The target is a toxin of the RelE/ParE family, from a type II toxin-antitoxin system in Bacteroidota, and the sequence shown may be just one domain of it.

Target: MARQIRYSVRASEEQEKLYEYLLVKFGEITVIETDQVIEKIKKQLTNMPFLGKTVKRKNWRLRYVIVKKKLKIYYRINKEYIEIASFRDVRMNPKTLNLKF

Starting nanobody: DVQLVESGGGLVQPGGSLRLSCAYSGSTSSLRFMDWYRQAPGKERELVAGILRFKFRKADSTNYADSVKGRFTISRDSAKNTVYLQMNSLKPEDTAVYYCNAIRLGGGARESYWGQGTQVTVSS

Modelled complex:
Amino acid sequence: MARQIRYSVRASEEQEKLYEYLLVKFGEITVIETDQVIEKIKKQLTNMPFLGKTVKRKNWRLRYVIVKKKLKIYYRINKEYIEIASFRDVRMNPKTLNLKF
Amino acid sequence: DVQLVESGGGLVQPGGSLRLSCAYSGSTSSLRFMDWYRQAPGKERELVAGILRFKFRKADSTNYADSVKGRFTISRDSAKNTVYLQMNSLKPEDTAVYYCNAIRLGGGARESYWGQGTQVTVSS
């Protein structure tokens, strides 16, 4: 039973910021390739929701995956859907994450 | 399903200007790249200018091939479902068939859509 993907407002805005950065620095092909990798990960998450690492052990539903060794995708597992919660650079301080549990 | 129709091509003298239009229709809400390509005889199709469309940011992001920077301007009018390419200071090297292309993000490369093309000829 695959859950559907949905985005938080924060994640949608962060993905657009990422894509603008990639377009300006690396060009259109890099944006398209990055989008394809993210879509593959999202499909994997619908089939294997526990693929990512937990953010806090007490909350098994909030997880992240690392993409291209540079990008963390944070997501929440819900009964009916998987919510993409945030896109962050892997070098960002985890204490500034500020996601609700 | 997406349809793209180019217009505005023609014959122009070097140093002249043309404005190309690409009207798009159909299931357009998920289209994110709206691009102009060109192909001269015997050459590969090349990106000329592109728009990355945003839902949540104030302005779209644009990019250009080095050969056209400062001469060509891509723009979008969402009310008219149209993308434009303003071409100034035209050179014989700009002679090509110009194609409108739209790309749906979230679906991969096979979800790009092409118009039939419009001829631009720059000759003295």

The site is helical, with nonpolar and aromatic side chains (Y19, L23, V31, I32), acidic ones (E16, E20, E28, D35, E39), and S12, Q36 and K40. Both chains are numbered sequentially, without an antibody numbering scheme. All structures here are predicted, and every change in binding is a computer model's judgment of them rather than a measurement.

Each mutant is built on the working design, the best so far, and compared with it. Edits always refer to the nanobody.

What does R110Y do in CDR3?

Computed binding goes up. The arginine has no stable contact with the target, while the tyrosine grazes the target's Q36. A ring may suit this helix surface better than a flexible, charged chain, though so light a contact explains little. The edit joins the working design.

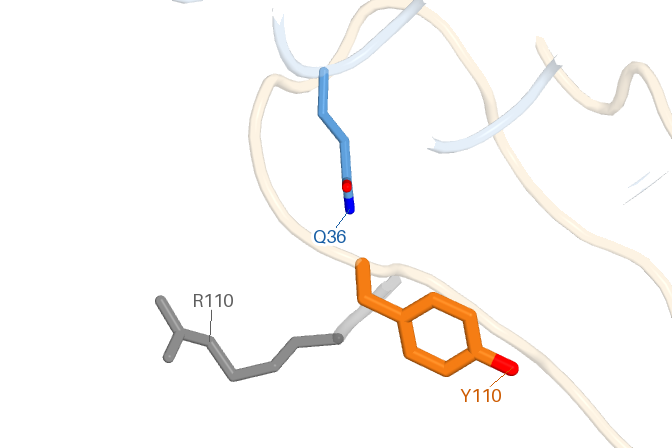
R110Y beside the target's Q36, with the old side chain gray, the new one orange and target residues blue. Dashes in these pictures mark polar contacts in a single prediction; the description keeps to bonds found in a majority of the models.

What happens with F33T in CDR1?

The mutant is far less likely to bind, by the model. The phenylalanine lies against the target's L23, E28, V31 and I32, and with threonine the model cannot place the nanobody with confidence. A short, polar side chain probably cannot cover this largely nonpolar patch. F33 stays.

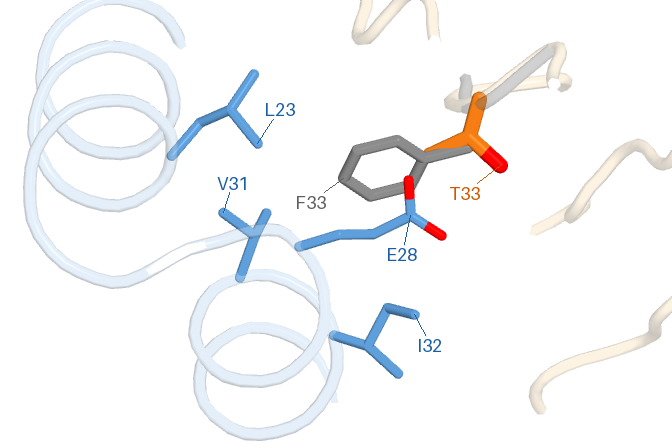
F33T, laid onto the earlier design's pose, with the target's L23, E28, V31 and I32.

How does F54N/G108I fare?

Computed binding rises. In CDR2, F54 rests on the target's E16 and E20, whereas asparagine stays against E16 and hydrogen-bonds to E20, a natural pairing of amide and carboxylate. In CDR3, a glycine that only brushes the target becomes an isoleucine that touches its K43 and makes a backbone hydrogen bond to its Q36. The binder's F56 and R57 lose backbone bonds to the target's E16. Either edit could account for the gain, and both are kept.

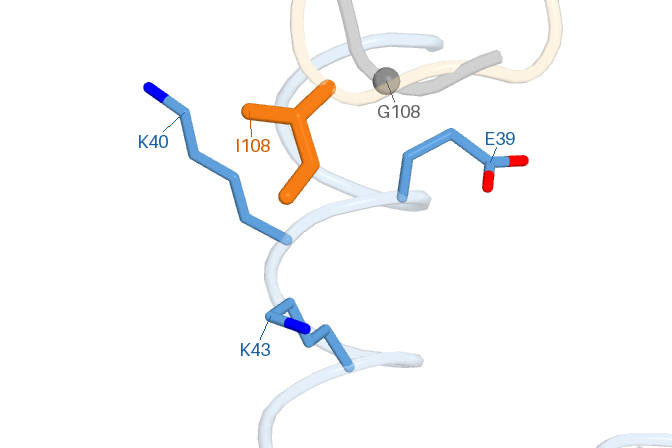
G108I with the target's E39, K40 and K43.

What about F56Y/G107Q?

Computed binding holds about level. In CDR2, tyrosine keeps the phenylalanine's contacts with the target's S12 and E16 but leaves E13. In CDR3, glutamine only skims the target's D35 and E39, much as glycine does. Neither adds a firm contact, and neither is kept.

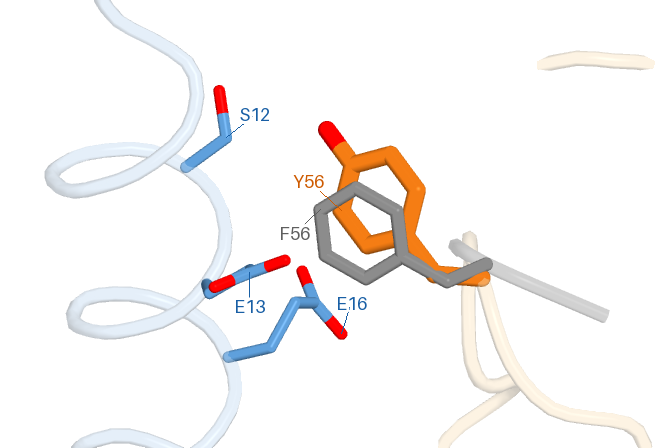
F56Y with the target's S12, E13 and E16.

And F56Y alone?

The mutant is about as likely to bind, by the model. This time the tyrosine hydrogen-bonds to the target's S12, again losing touch with E13. A new hydrogen bond need not help, perhaps because it replaces bonds to water. The working design is unchanged.

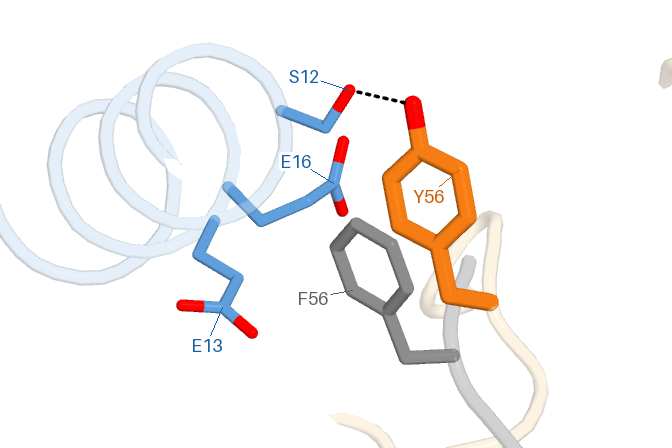
The single edit F56Y near the target's S12, E13 and E16.

What comes of I103M in CDR3?

Computed binding hardly moves. Methionine sits against the target's I32 just as isoleucine does, so one nonpolar side chain seems able to replace the other. Elsewhere, the binder's Y110 gains hydrogen bonds to the target's D35 while the binder's F33 loses contact with the target's L23. I103 remains.

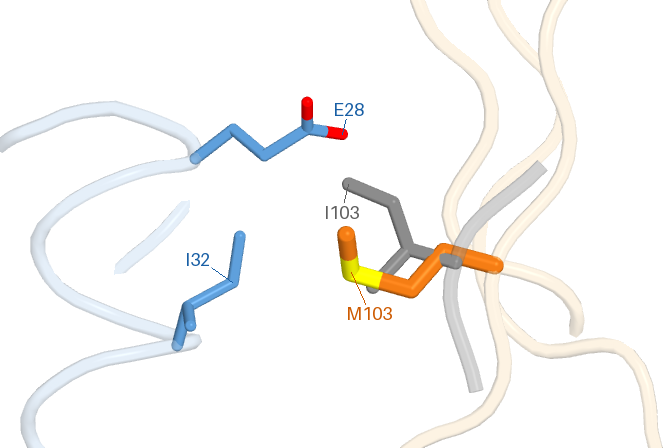
I103M with the target's E28 and I32.

How does the model judge I103N/G106E?

Computed binding falls sharply. Asparagine gives up the nonpolar contact with the target's I32 and only grazes its E28. Glutamate at CDR3 position 106 keeps the backbone hydrogen bond to the target's D35, but brings negative charge close to both that residue and E16. Lost packing and repulsion are each plausible causes, and the pair is dropped.

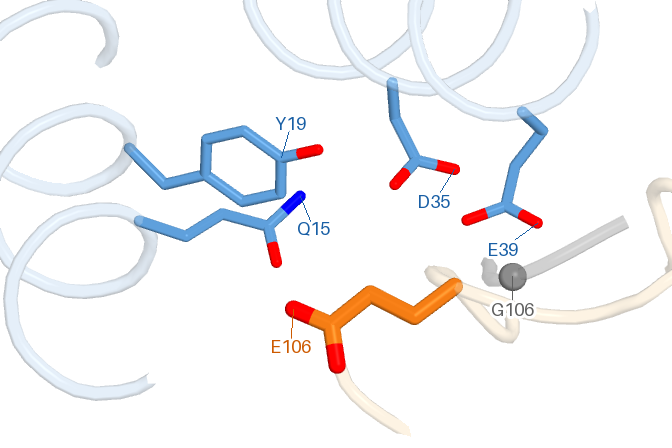
G106E among the target's Q15, Y19, D35 and E39.

What does F56Y/A109P do?

This mutant is more likely to bind, by the model. Y56 again hydrogen-bonds to the target's S12. In CDR3, proline touches the target's Q36 as lightly as alanine does, but its neighbors shift: G107 and Y110 gain backbone hydrogen bonds to Q36, and Y110 also settles against it. Since F56Y alone makes no clear difference, the likelier cause is proline, which may hold the loop in a suitable shape. Both edits are carried forward.

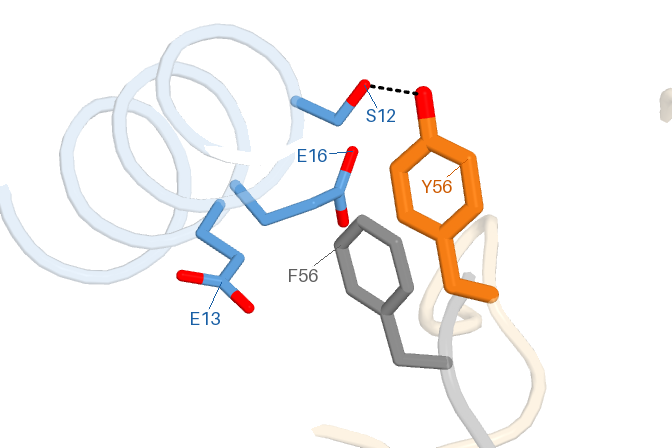
F56Y, from the F56Y/A109P mutant, with the target's S12, E13 and E16.

What if Y56F restores the phenylalanine?

Computed binding stays about the same. The hydrogen bond to the target's S12 disappears, and the ring lies against S12, E13 and E16. This mutant differs from the previous working design only by A109P, which supports crediting the proline for that gain. The working design retains Y56.

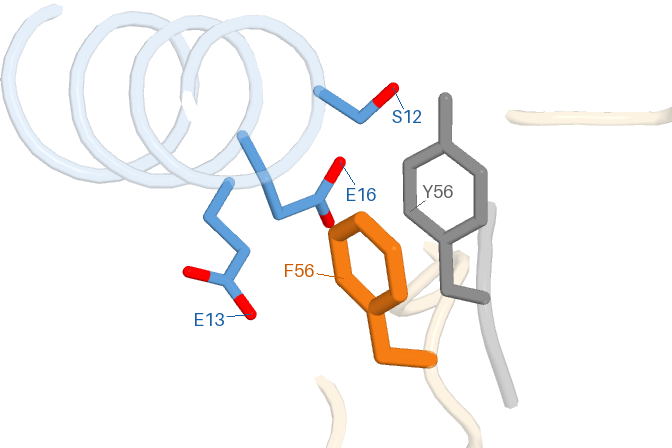
Y56F with the target's S12, E13 and E16.

What is the effect of R32Y/Y56T?

Computed binding goes down steeply. In CDR1, R32 forms a salt bridge with the target's E16, which tyrosine trades for contact with the target's Y19. Threonine at 56 leaves the target's S12 and hydrogen-bonds to E16, while the binder's L52 loses its contact with Y19. Removing a positive charge from this acidic surface may be costly, but the two edits cannot be separated. Neither is adopted.

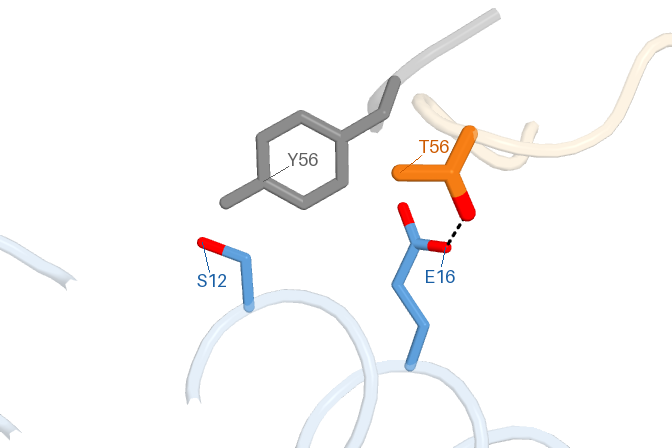
Y56T with the target's S12 and E16.

How does D35H/G107H turn out?

It is less likely to bind, by the model. The binder's D35, in CDR1, sits near the like-charged E28 of the target, and histidine replaces that pairing with a hydrogen bond and packing. H107 preserves the backbone bond to the target's Q36, although the binder's K55 loses its backbone bond to the target's E16. The contacts at the edited positions look favorable and do not explain the decline. The working design stands.

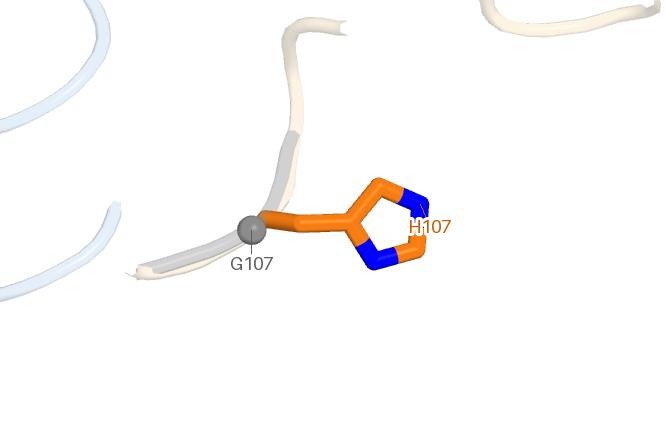
G107H, with no target residue close enough to be drawn.

And I103M/G106Y?

Computed binding drops a long way. Methionine still contacts the target's I32. Tyrosine at 106 reaches the target's Q15 and Y19 and keeps the backbone bond to its D35. However, the binder's G107 loses its bond to the target's Q36, and the binder's I108 comes away from the target's E39. Because I103M is neutral in an earlier design, suspicion falls on the tyrosine, whose bulk may displace the loop. Both are discarded.

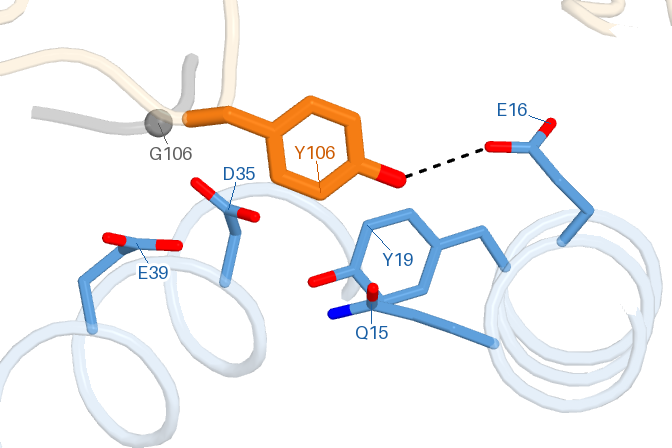
G106Y with the target's Q15, E16, Y19, D35 and E39.

What happens when I108G/Y110R returns two CDR3 positions to their starting residues?

By the model, binding becomes much less likely. I108 lies along the target's E39 and K40, where glycine makes no lasting contact. Arginine at 110 still touches the target's I32 but loses the tyrosine's packing and backbone bond with Q36, and the binder's G107 lets go of Q36 too. The result agrees with the earlier gains, without showing each position's share. I108 and Y110 stay.

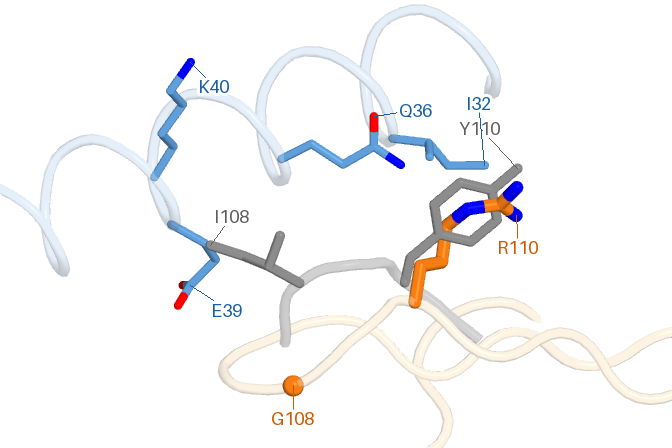
Y110R and I108G with the target's I32, Q36, E39 and K40.

What does F33Y do?

Computed binding goes down heavily. Tyrosine keeps the contacts with the target's L23 and E28 but loses V31 and I32, and the binder's L105 also leaves I32. Together with F33T, this suggests the patch needs a large, wholly nonpolar side chain that fits closely, with little tolerance for an added hydroxyl. The phenylalanine is retained.

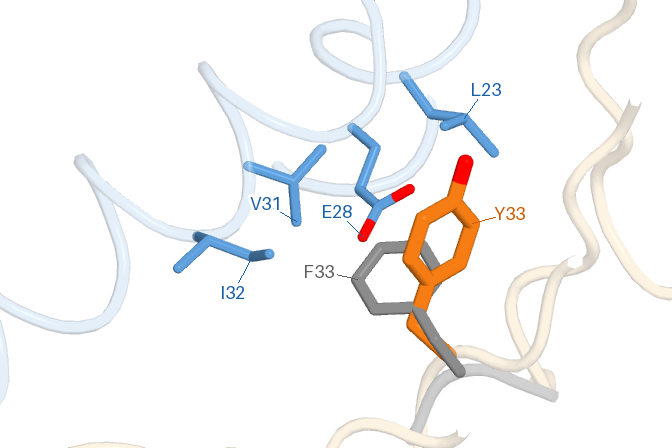
F33Y with the target's L23, E28, V31 and I32.

How does Y56N/A59V fare in CDR2?

Computed binding is essentially unchanged. Asparagine hydrogen-bonds to the target's S12 without the ring's packing, and valine, like alanine, only brushes the target's E20. The binder's K55 gains a hydrogen bond to the target's Q15. Position 56 appears not to require a ring, at least in this pairing. Neither edit is taken up.

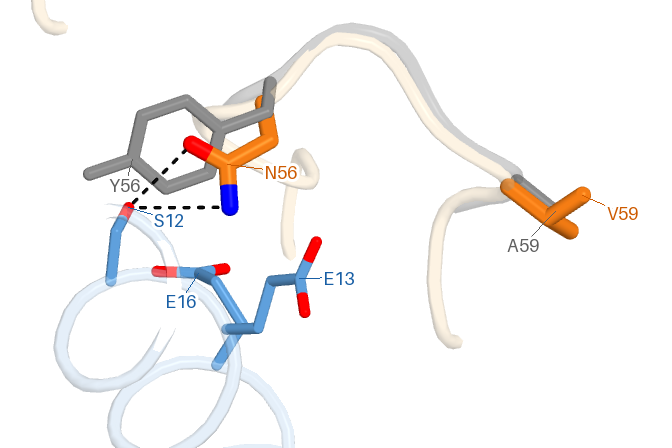
Y56N and A59V, with the target's S12, E13 and E16.

What about G106P?

The model rates this mutant less likely to bind. Proline touches the target's E39, but it has no backbone NH to donate, and the hydrogen bond to the target's D35 is lost. The binder's Y110 also loses its backbone bond to the target's Q36. Glutamate and tyrosine keep the D35 bond yet appear in poorer mutants too, so glycine's small size or flexibility probably matters as well. G106 stays.

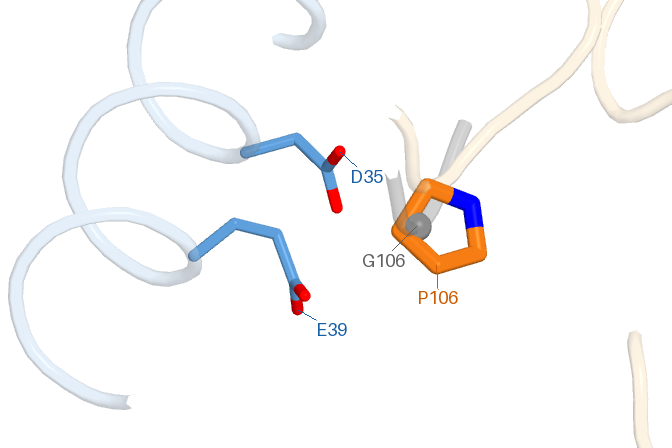
G106P with the target's D35 and E39.

Which design is best overall?

It is the working design carrying F54N/F56Y/G108I/A109P/Y110 in place of the starting residues F54, F56, G108, A109 and R110. It is far more likely to bind than the start, by the model, and its predicted interface is confident.

Final nanobody: DVQLVESGGGLVQPGGSLRLSCAYSGSTSSLRFMDWYRQAPGKERELVAGILRNKYRKADSTNYADSVKGRFTISRDSAKNTVYLQMNSLKPEDTAVYYCNAIRLGGIPYESYWGQGTQVTVSS

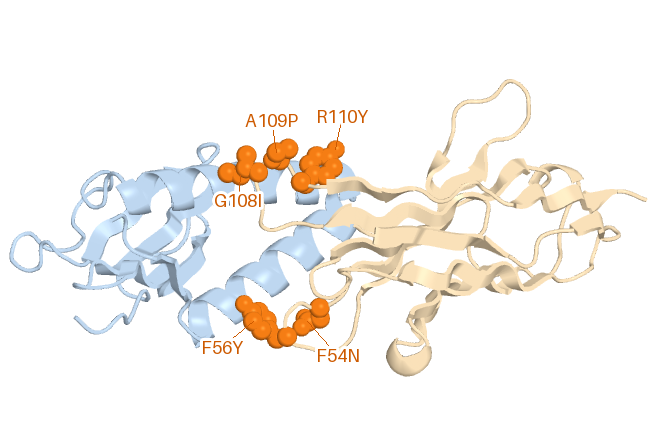
The whole final complex, with the target pale blue, the binder pale orange and side chains that differ from the start as orange spheres.

What does this target want from a binder?

The predictions favor nonpolar cover over the target's L23, V31 and I32, above all from phenylalanine at binder position 33, with isoleucine or methionine at 103. Along the target's D35 to K40, they favor a CDR3 that lies close enough for backbone hydrogen bonds, with glycine at 106, proline at 109, tyrosine at 110 and probably isoleucine at 108. Near the target's E16 and E20, the binder's R32 and N54 offer suitable charged and polar partners, though neither is tested alone. Position 56 is more forgiving.

The predictions argue against threonine or tyrosine at 33 and proline at 106. Less directly, they argue against bulk or negative charge at 106, a polar residue at 103, and giving up the salt bridge from 32.